The target is a carrier domain-containing protein from Actinomycetes, and the sequence used may represent just one domain.

Target sequence: MNTVDEFVELVSDELGLPLAPDDLRLTFDQLPGWNSVQLLTLMVALERSTARRVRMTDVLTATSLYEIYALVSDSEAAPLPRRAER

Starting nanobody sequence: QVQLVESGGGLVQAGGSLRLSCAASGRISSNTVLAWFRRAPGKEREFVAAIVAGDGTTYYTDSVKGRFTISRDHAKNTVSLQMNSLRPEDTAVYYCAALYNEPGTSRFKVSWGQGTRVTVSA

Here is the predicted structure of the unmutated complex.
Amino acid sequence: MNTVDEFVELVSDELGLPLAPDDLRLTFDQLPGWNSVQLLTLMVALERSTARRVRMTDVLTATSLYEIYALVSDSEAAPLPRRAER
Amino acid sequence: QVQLVESGGGLVQAGGSLRLSCAASGRISSNTVLAWFRRAPGKEREFVAAIVAGDGTTYYTDSVKGRFTISRDHAKNTVSLQMNSLRPEDTAVYYCAALYNEPGTSRFKVSWGQGTRVTVSA
Repeated sequence: MNTVDEFVELVSDELGLPLAPDDLRLTFDQLPGWNSVQLLTLMVALERSTARRVRMTDVLTATSLYEIYALVSDSEAAPLPRRAER
Repeated sequence: QVQLVESGGGLVQAGGSLRLSCAASGRISSNTVLAWFRRAPGKEREFVAAIVAGDGTTYYTDSVKGRFTISRDHAKNTVSLQMNSLRPEDTAVYYCAALYNEPGTSRFKVSWGQGTRVTVSA
């Protein structure tokens, strides 16, 4: 997962929510229908897709989807030969 | 504010069982996620299992599926983790957590318990 569009597609597919790239910068209280269940569902999906490279406690402190995207992008950029190693 | 107190940790031999319990105080809404995380020596805290308070939907990390069961007792306001077929790699401090959102805030809140130690000997 190495672009905003890929991240938006993953989140939209996993949660069944219509998201656009601009929505990533909204805080969670500004996203309609977004609550702790959606955050958990995304956290579980990210654990699987990033092979546990992203710290789940960092995901839990995020205030927007963009902050989560940044965590995922950083983990995929630094010393990773392939996305699905685990 | 949700306050959480874990109990039930201890020393157990591989193949054995333990049941962890977490008493929750404060308001639990249907959107609250009650979860167990664990921290093994030298590692980051990792997700173990979760249950959605409102509908009872459960989630498990792959390494514990089929061995661990999360459940909730509404009357006692507790969440439990039944751990069967324990392995030495399950050795960790286990934390109860509540994930919820407060009205009017931009952040989700995570309340953590103090942790209970589980040691699984070979």

The site on the target is largely helical. It combines a hydrophobic surface (Val37, Leu39, Leu40, Met43, Val44 and Leu60) with polar groups at Asn35 and Ser36 and charged residues such as Arg52 and Arg55. The nanobody meets it with its framework and its three variable loops, CDR1 to CDR3.

All structures and outcomes are computed predictions about the interface, not measurements. Each mutant is built from and compared with the current lead, initially the starting nanobody, and its mutations are kept only where stated.

## Mutant 1

Changing alanine 50 to leucine (CDR2) and serine 106 to tryptophan (CDR3) is predicted to be severely damaging. Ala50 originally rests against target Leu40, and Ser106 against target Asp29. The larger replacements may not fit, but no reliable binding geometry emerges to confirm this.

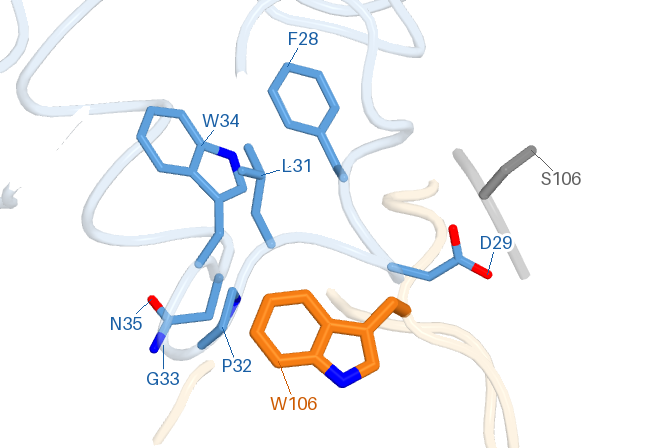
Serine 106 to tryptophan, overlaid on the lead's pose, with the old side chain gray, the new one orange and target residues, including Asp29 and Trp34, blue. Here and below, any dashes link polar atoms that lie close in one sampled model; the discussion ignores those that don't recur across predictions.

## Mutant 2

Threonine 105 to tyrosine and valine 110 to isoleucine, both in CDR3, are predicted to be tolerated, without clear gain. Position 105, previously without a stable contact, now grazes target Asp29. Ile110 covers target Leu60 as valine does, while binder Trp112 loses contact with that leucine. The current lead stays.

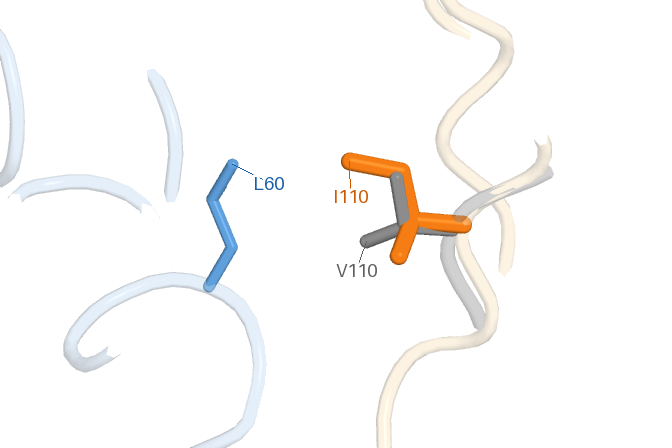
Valine 110 to isoleucine beside target Leu60.

## Mutant 3

With tyrosine 59 to aspartate (CDR2) and arginine 107 to leucine (CDR3), the modelled interaction gets much weaker. In the lead, Tyr59 lies across target Leu40 and Val44 and hydrogen-bonds to Thr41, while binder Arg107 has no consistent partner. A charge probably suits that hydrophobic patch poorly, although the mutant cannot be placed reliably.

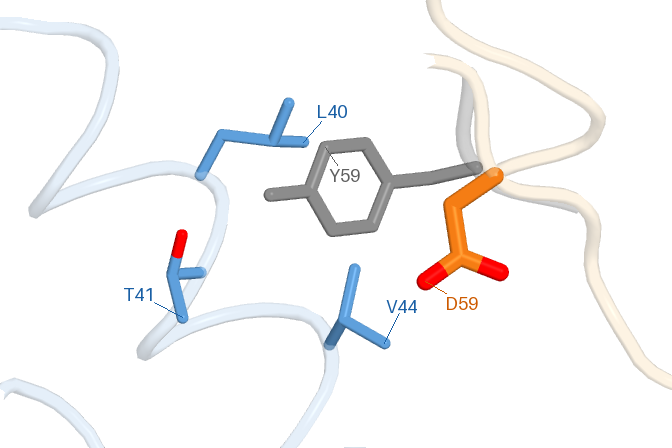
Tyrosine 59 to aspartate, overlaid on the lead's pose, with target Leu40, Thr41 and Val44.

## Mutant 4

Combining tyrosine 59 to leucine with leucine 99 to phenylalanine (CDR3) is predicted to destabilize the complex. Leu99 normally contacts target Leu60 and bonds through its backbone to target Ser36. The new pose is uncertain, so crowding by Phe99 and loss of the Tyr59 hydroxyl are only possible explanations.

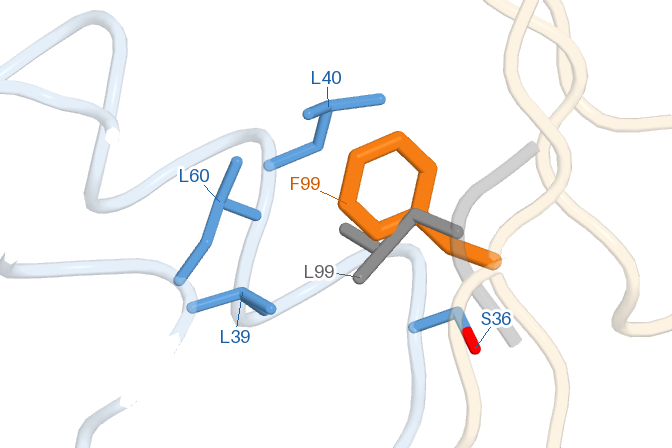
Leucine 99 to phenylalanine with target Ser36, Leu39, Leu40 and Leu60.

## Mutant 5

Threonine 57 to arginine (CDR2) with phenylalanine 108 to glutamine (CDR3) is predicted to be advantageous, and this mutant becomes the current lead. Arg57 brushes target Val37, where threonine has no lasting contact. Phe108 touches target Phe28, Trp34, Asn35, Ser36 and Leu39, of which Gln108 keeps Trp34 and Leu39. A slimmer amide may suit this partly polar pocket, but neither mutation is tested alone.

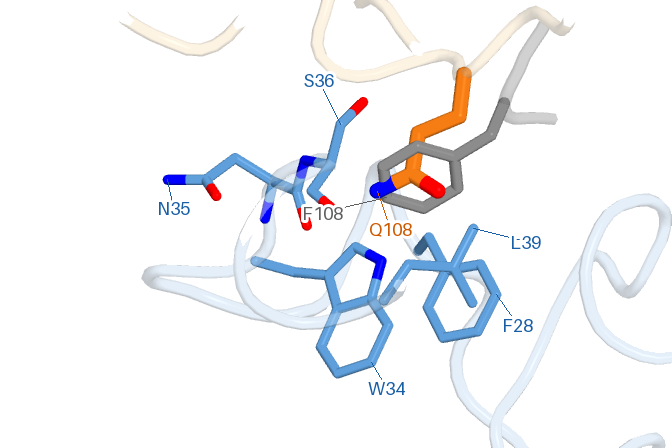
Phenylalanine 108 to glutamine near target Phe28, Trp34 and Leu39.

## Mutant 6

The modelled interaction gets weaker with tyrosine 59 to leucine and glutamine 108 to methionine. Leu59 still covers target Leu40 and Val44 but cannot hydrogen-bond to Thr41. Met108 adds contact with target Asn35 and Ser36. Elsewhere, binder Thr61 loses its bond to target Arg52, and binder Glu46 approaches the like-charged target Glu47. These polar costs may outweigh the added packing.

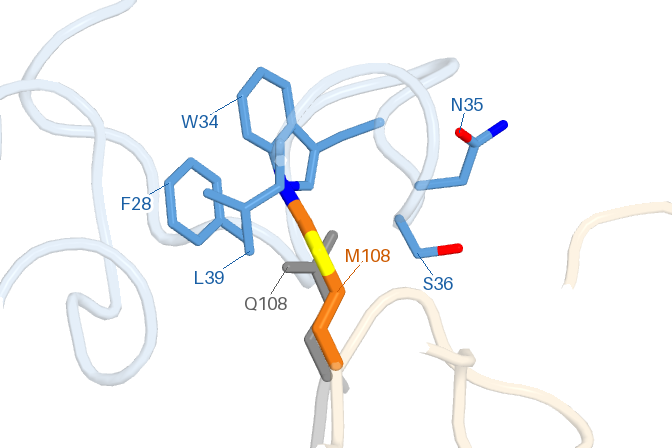
Glutamine 108 to methionine with target Trp34, Asn35, Ser36 and Leu39.

## Mutant 7

Valine 33 to alanine (CDR1) plus asparagine 101 to tyrosine (CDR3) is predicted to be damaging. Ala33 gives up valine's contacts with target Val37 and Leu40 and scarcely reaches Ser36. Tyr101 trades a hydrogen bond to target Ser36 for one to Trp34 and lies against Phe28 and Trp34 through Ser36. The new ring may fail to compensate for hydrophobic packing lost elsewhere.

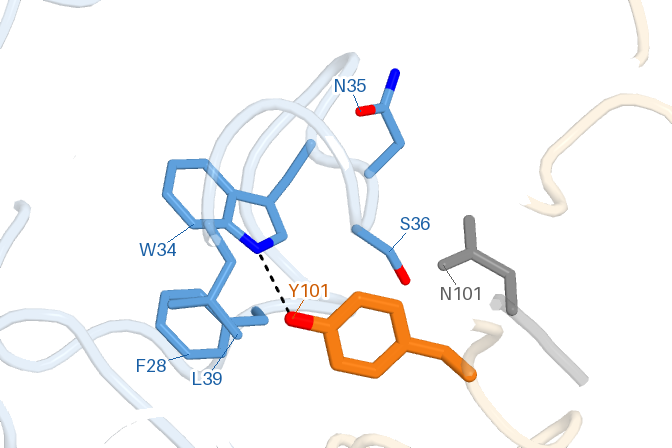
Asparagine 101 to tyrosine with target Phe28, Trp34, Asn35 and Ser36.

## Mutant 8

Leucine 99 to valine and glutamine 108 to tryptophan together are predicted to destabilize the complex. Val99 retains contact with target Leu60, and Trp108 extends to target Phe28, Asn35 and Ser36. However, the backbone of binder Tyr100 loses its hydrogen bond to Ser36, suggesting that the altered side chains shift CDR3.

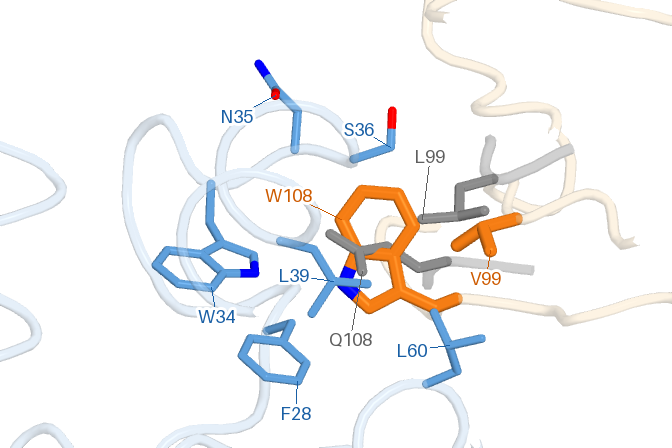
Glutamine 108 to tryptophan and leucine 99 to valine near target Trp34, Ser36 and Leu60.

## Mutant 9

Pairing asparagine 31 to histidine (CDR1) with glutamine 108 to tyrosine weakens the modelled interaction. His31 preserves the contact with target Asn35. Tyr108 touches more of the pocket than glutamine and hydrogen-bonds to target Trp34 and the Asn35 backbone. These contacts do not explain the decline.

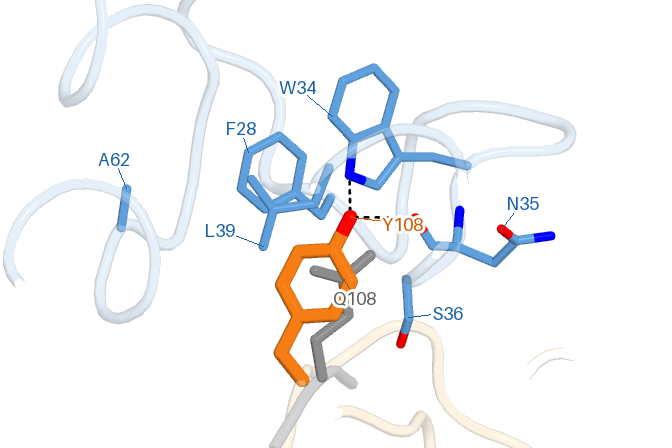
Glutamine 108 to tyrosine near target Phe28, Trp34 and Asn35.

## Mutant 10

Leucine 99 to proline with asparagine 101 to aspartate is predicted to be highly damaging. The original residues contact target Leu60 and Ser36, respectively, and the mutant has no dependable pose. Proline restricts the backbone and removes its amide hydrogen, which could distort CDR3, but this pair cannot separate the two effects.

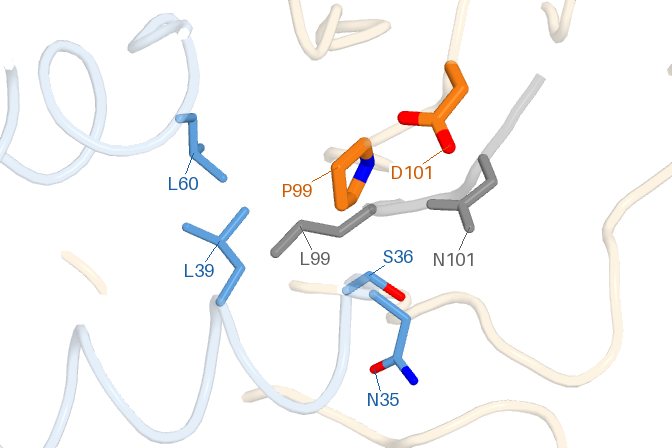
Leucine 99 to proline and asparagine 101 to aspartate with target Asn35, Ser36, Leu39 and Leu60.

## Mutant 11

After changing valine 52 to glutamate (CDR2) and serine 106 to tyrosine, the modelled interaction gets far weaker. In the lead, Val52 meets target Val37 and Ser106 meets target Asp29. The mutant's placement is unresolved, but charge at a hydrophobic contact or excess bulk at position 106 could be responsible.

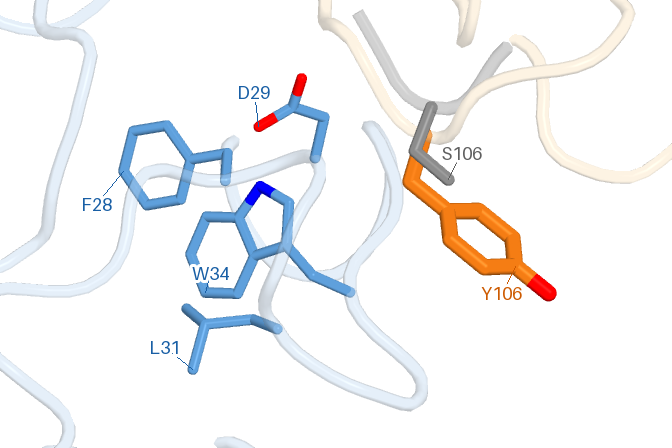
Serine 106 to tyrosine with target Phe28, Asp29, Leu31 and Trp34.

## Mutant 12

Valine 33 to threonine and leucine 99 to tyrosine are predicted to destabilize the complex greatly. Val33 normally sits against target Ser36, Val37 and Leu40, and Leu99 against target Leu60. Both mutations bring hydroxyl groups to mostly nonpolar contacts, and tyrosine adds bulk. Either could interfere, though no trustworthy pose shows how.

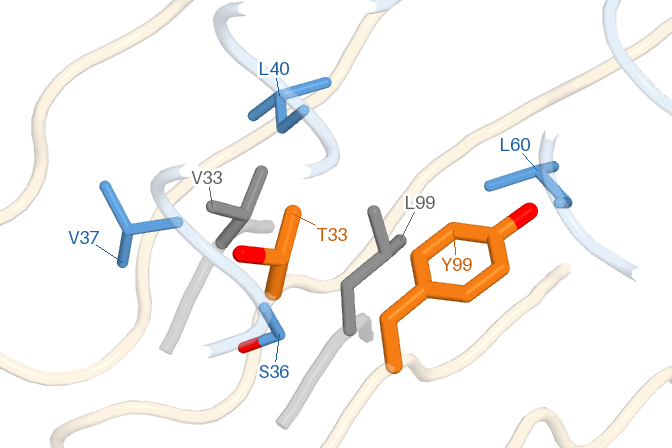
Valine 33 to threonine and leucine 99 to tyrosine with target Ser36, Val37, Leu40 and Leu60.

## Mutant 13

Asparagine 101 to aspartate alone is predicted to stabilize the complex and joins the current lead. Asn101 simply hydrogen-bonds to target Ser36. Asp101 rests against target Asn35 and forms a network with Ser36 involving both residues' backbones. A carboxylate is a good acceptor for the exposed backbone amides at the start of a helix, which may explain the gain. Binder Ser106 also gains a backbone-to-backbone bond with target Phe28. This result implicates proline, alone or in combination, in mutant 10.

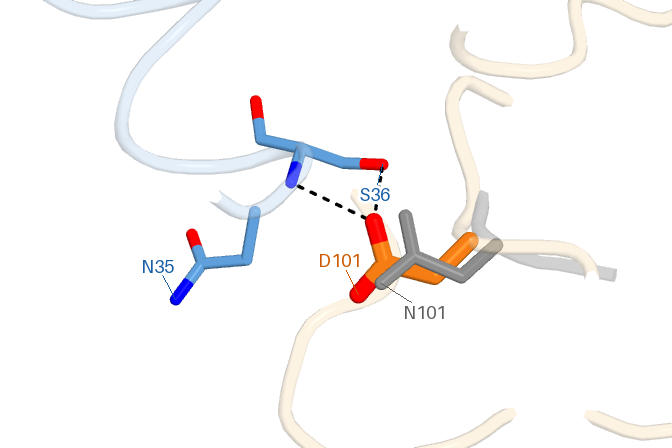
Asparagine 101 to aspartate beside target Asn35 and Ser36.

## Mutant 14

Aspartate 101 to serine is predicted to be damaging. The short, neutral serine only skims target Ser36, losing aspartate's hydrogen bonds, and binder Ser106 releases target Phe28. New interactions, including a salt bridge between binder Arg107 and target Asp29, apparently do not make up the difference.

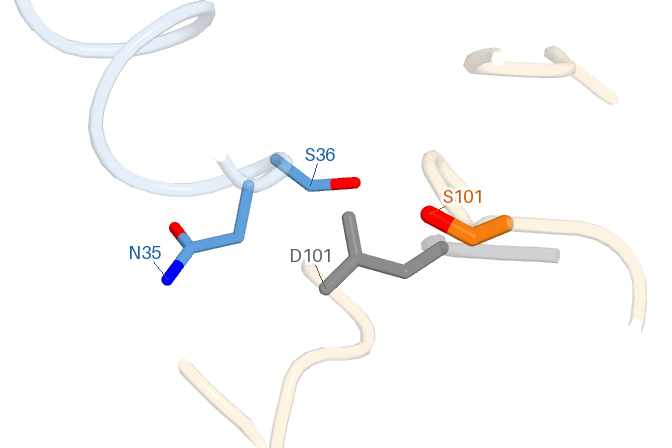
Aspartate 101 to serine beside target Asn35 and Ser36.

## Mutant 15

With tyrosine 59 to leucine and threonine 105 to histidine, the modelled interaction gets weaker. Leu59 again keeps the hydrophobic contacts but loses the bond to target Thr41, while position 105 remains marginal at target Asp29. Binder Gln108 also loses a hydrogen bond to target Trp34. The recurring pattern suggests that the tyrosine hydroxyl matters, although Leu59 is not tested alone.

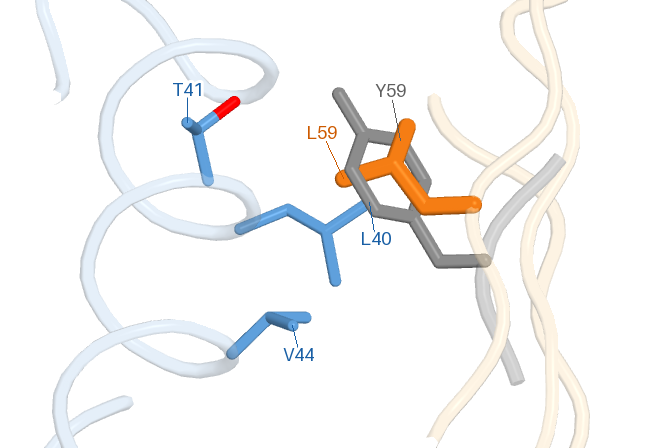
Tyrosine 59 to leucine with target Leu40, Thr41 and Val44.

## Mutant 16

Threonine 105 to serine and arginine 107 to serine are predicted to be advantageous together, and both enter the current lead. Position 105 still only grazes target Asp29. Ser107 keeps arginine's contact with target Thr63 but not target Thr61, and binder Leu99 now reaches target Leu40. Smaller side chains may let CDR3 settle better, but the direct contacts offer little explanation.

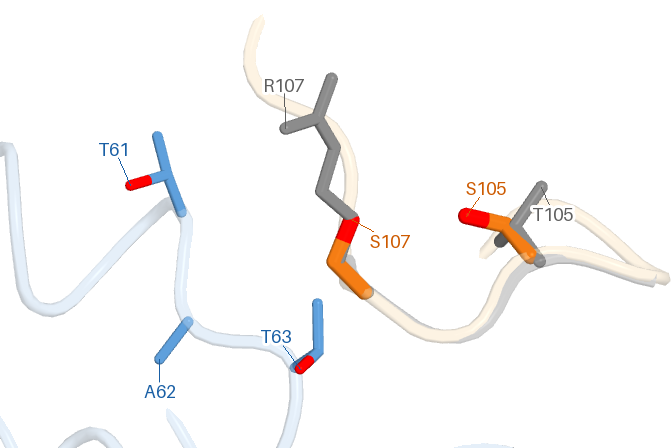
Arginine 107 to serine and threonine 105 to serine with target Thr61, Ala62 and Thr63.

## Mutant 17

Serine 106 to alanine with glutamine 108 to asparagine is predicted to destabilize the complex. Ala106 keeps the backbone bond to target Phe28 but no longer touches Thr63. Asn108 preserves hydrogen bonds to target Trp34 and Ser36 yet loses packing against Ser36, and binder Leu99 loses contact with target Ser36 and Leu39. The shortened side chains may loosen the loop's fit.

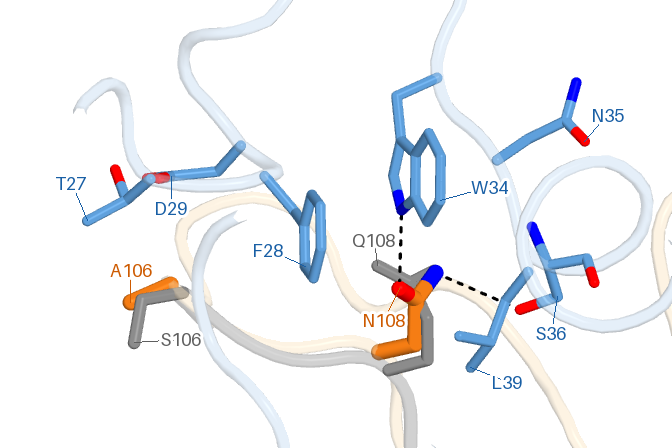
Glutamine 108 to asparagine and serine 106 to alanine near target Phe28, Trp34, Ser36 and Leu39.

## Mutant 18

Glutamine 108 to tyrosine alone is predicted to be severely damaging. Glutamine's hydrogen bonds to target Trp34 and Ser36 give way to bonds with the backbone of target Val59, Leu60 and Ala62. Binder Leu99 also loses contact with target Ser36, Leu39 and Leu40. The ring seems to gain its own contacts at the expense of neighbouring packing.

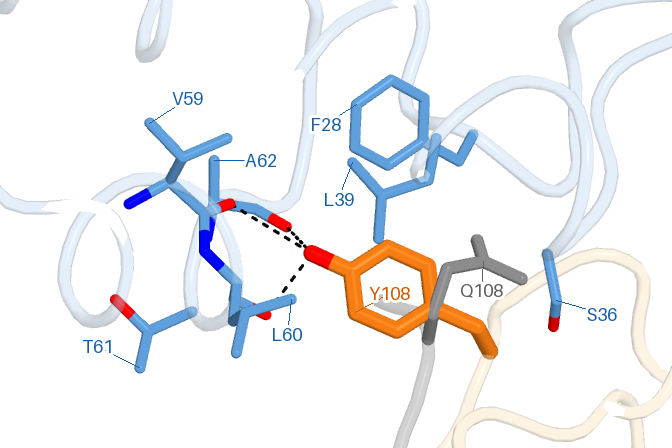
Glutamine 108 to tyrosine near target Phe28, Leu39, Val59, Leu60 and Ala62.

## Final design and target preferences

The best design is mutant 16, which carries threonine 57 to arginine, asparagine 101 to aspartate, threonine 105 to serine, arginine 107 to serine and phenylalanine 108 to glutamine. Its modelled interaction is far stronger than the starting nanobody's, and confidence in its predicted interface is moderate.

Final sequence: QVQLVESGGGLVQAGGSLRLSCAASGRISSNTVLAWFRRAPGKEREFVAAIVAGDGRTYYTDSVKGRFTISRDHAKNTVSLQMNSLRPEDTAVYYCAALYDEPGSSSQKVSWGQGTRVTVSA

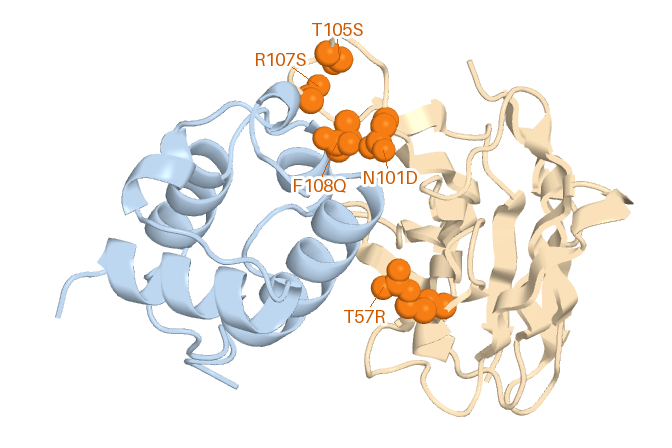
The final complex, with the target pale blue, the binder pale orange and side chains that differ from the start as orange spheres.

The predictions favor a binder that covers the target's hydrophobic helices with closely fitting side chains. Binder Val33, Ala50, Val52 and Leu99 supply aliphatic packing around target Val37, Leu40 and Leu60, while binder Tyr59 combines a ring with a hydroxyl for target Thr41. Framework Phe37, Phe47 and Trp112 extend this cover, and binder Glu44, Glu46 and Asp62 pair with target Arg55, Arg52 and Arg48, respectively, although these positions are untested by mutation.

Around target Trp34 to Ser36, the predictions favor well-placed polar groups in CDR3: aspartate at 101 and glutamine at 108, with small serines at 105 to 107. They disfavor serine at 101 and bulky or hydrophobic residues at 108. On the less direct evidence of paired mutations, they also disfavor acidic residues at 52 and 59, aromatic residues at 106, and replacement of Val33, Tyr59 or Leu99. Extra contacts from a larger side chain bring no predicted benefit here when nearby hydrogen bonds and packing are lost.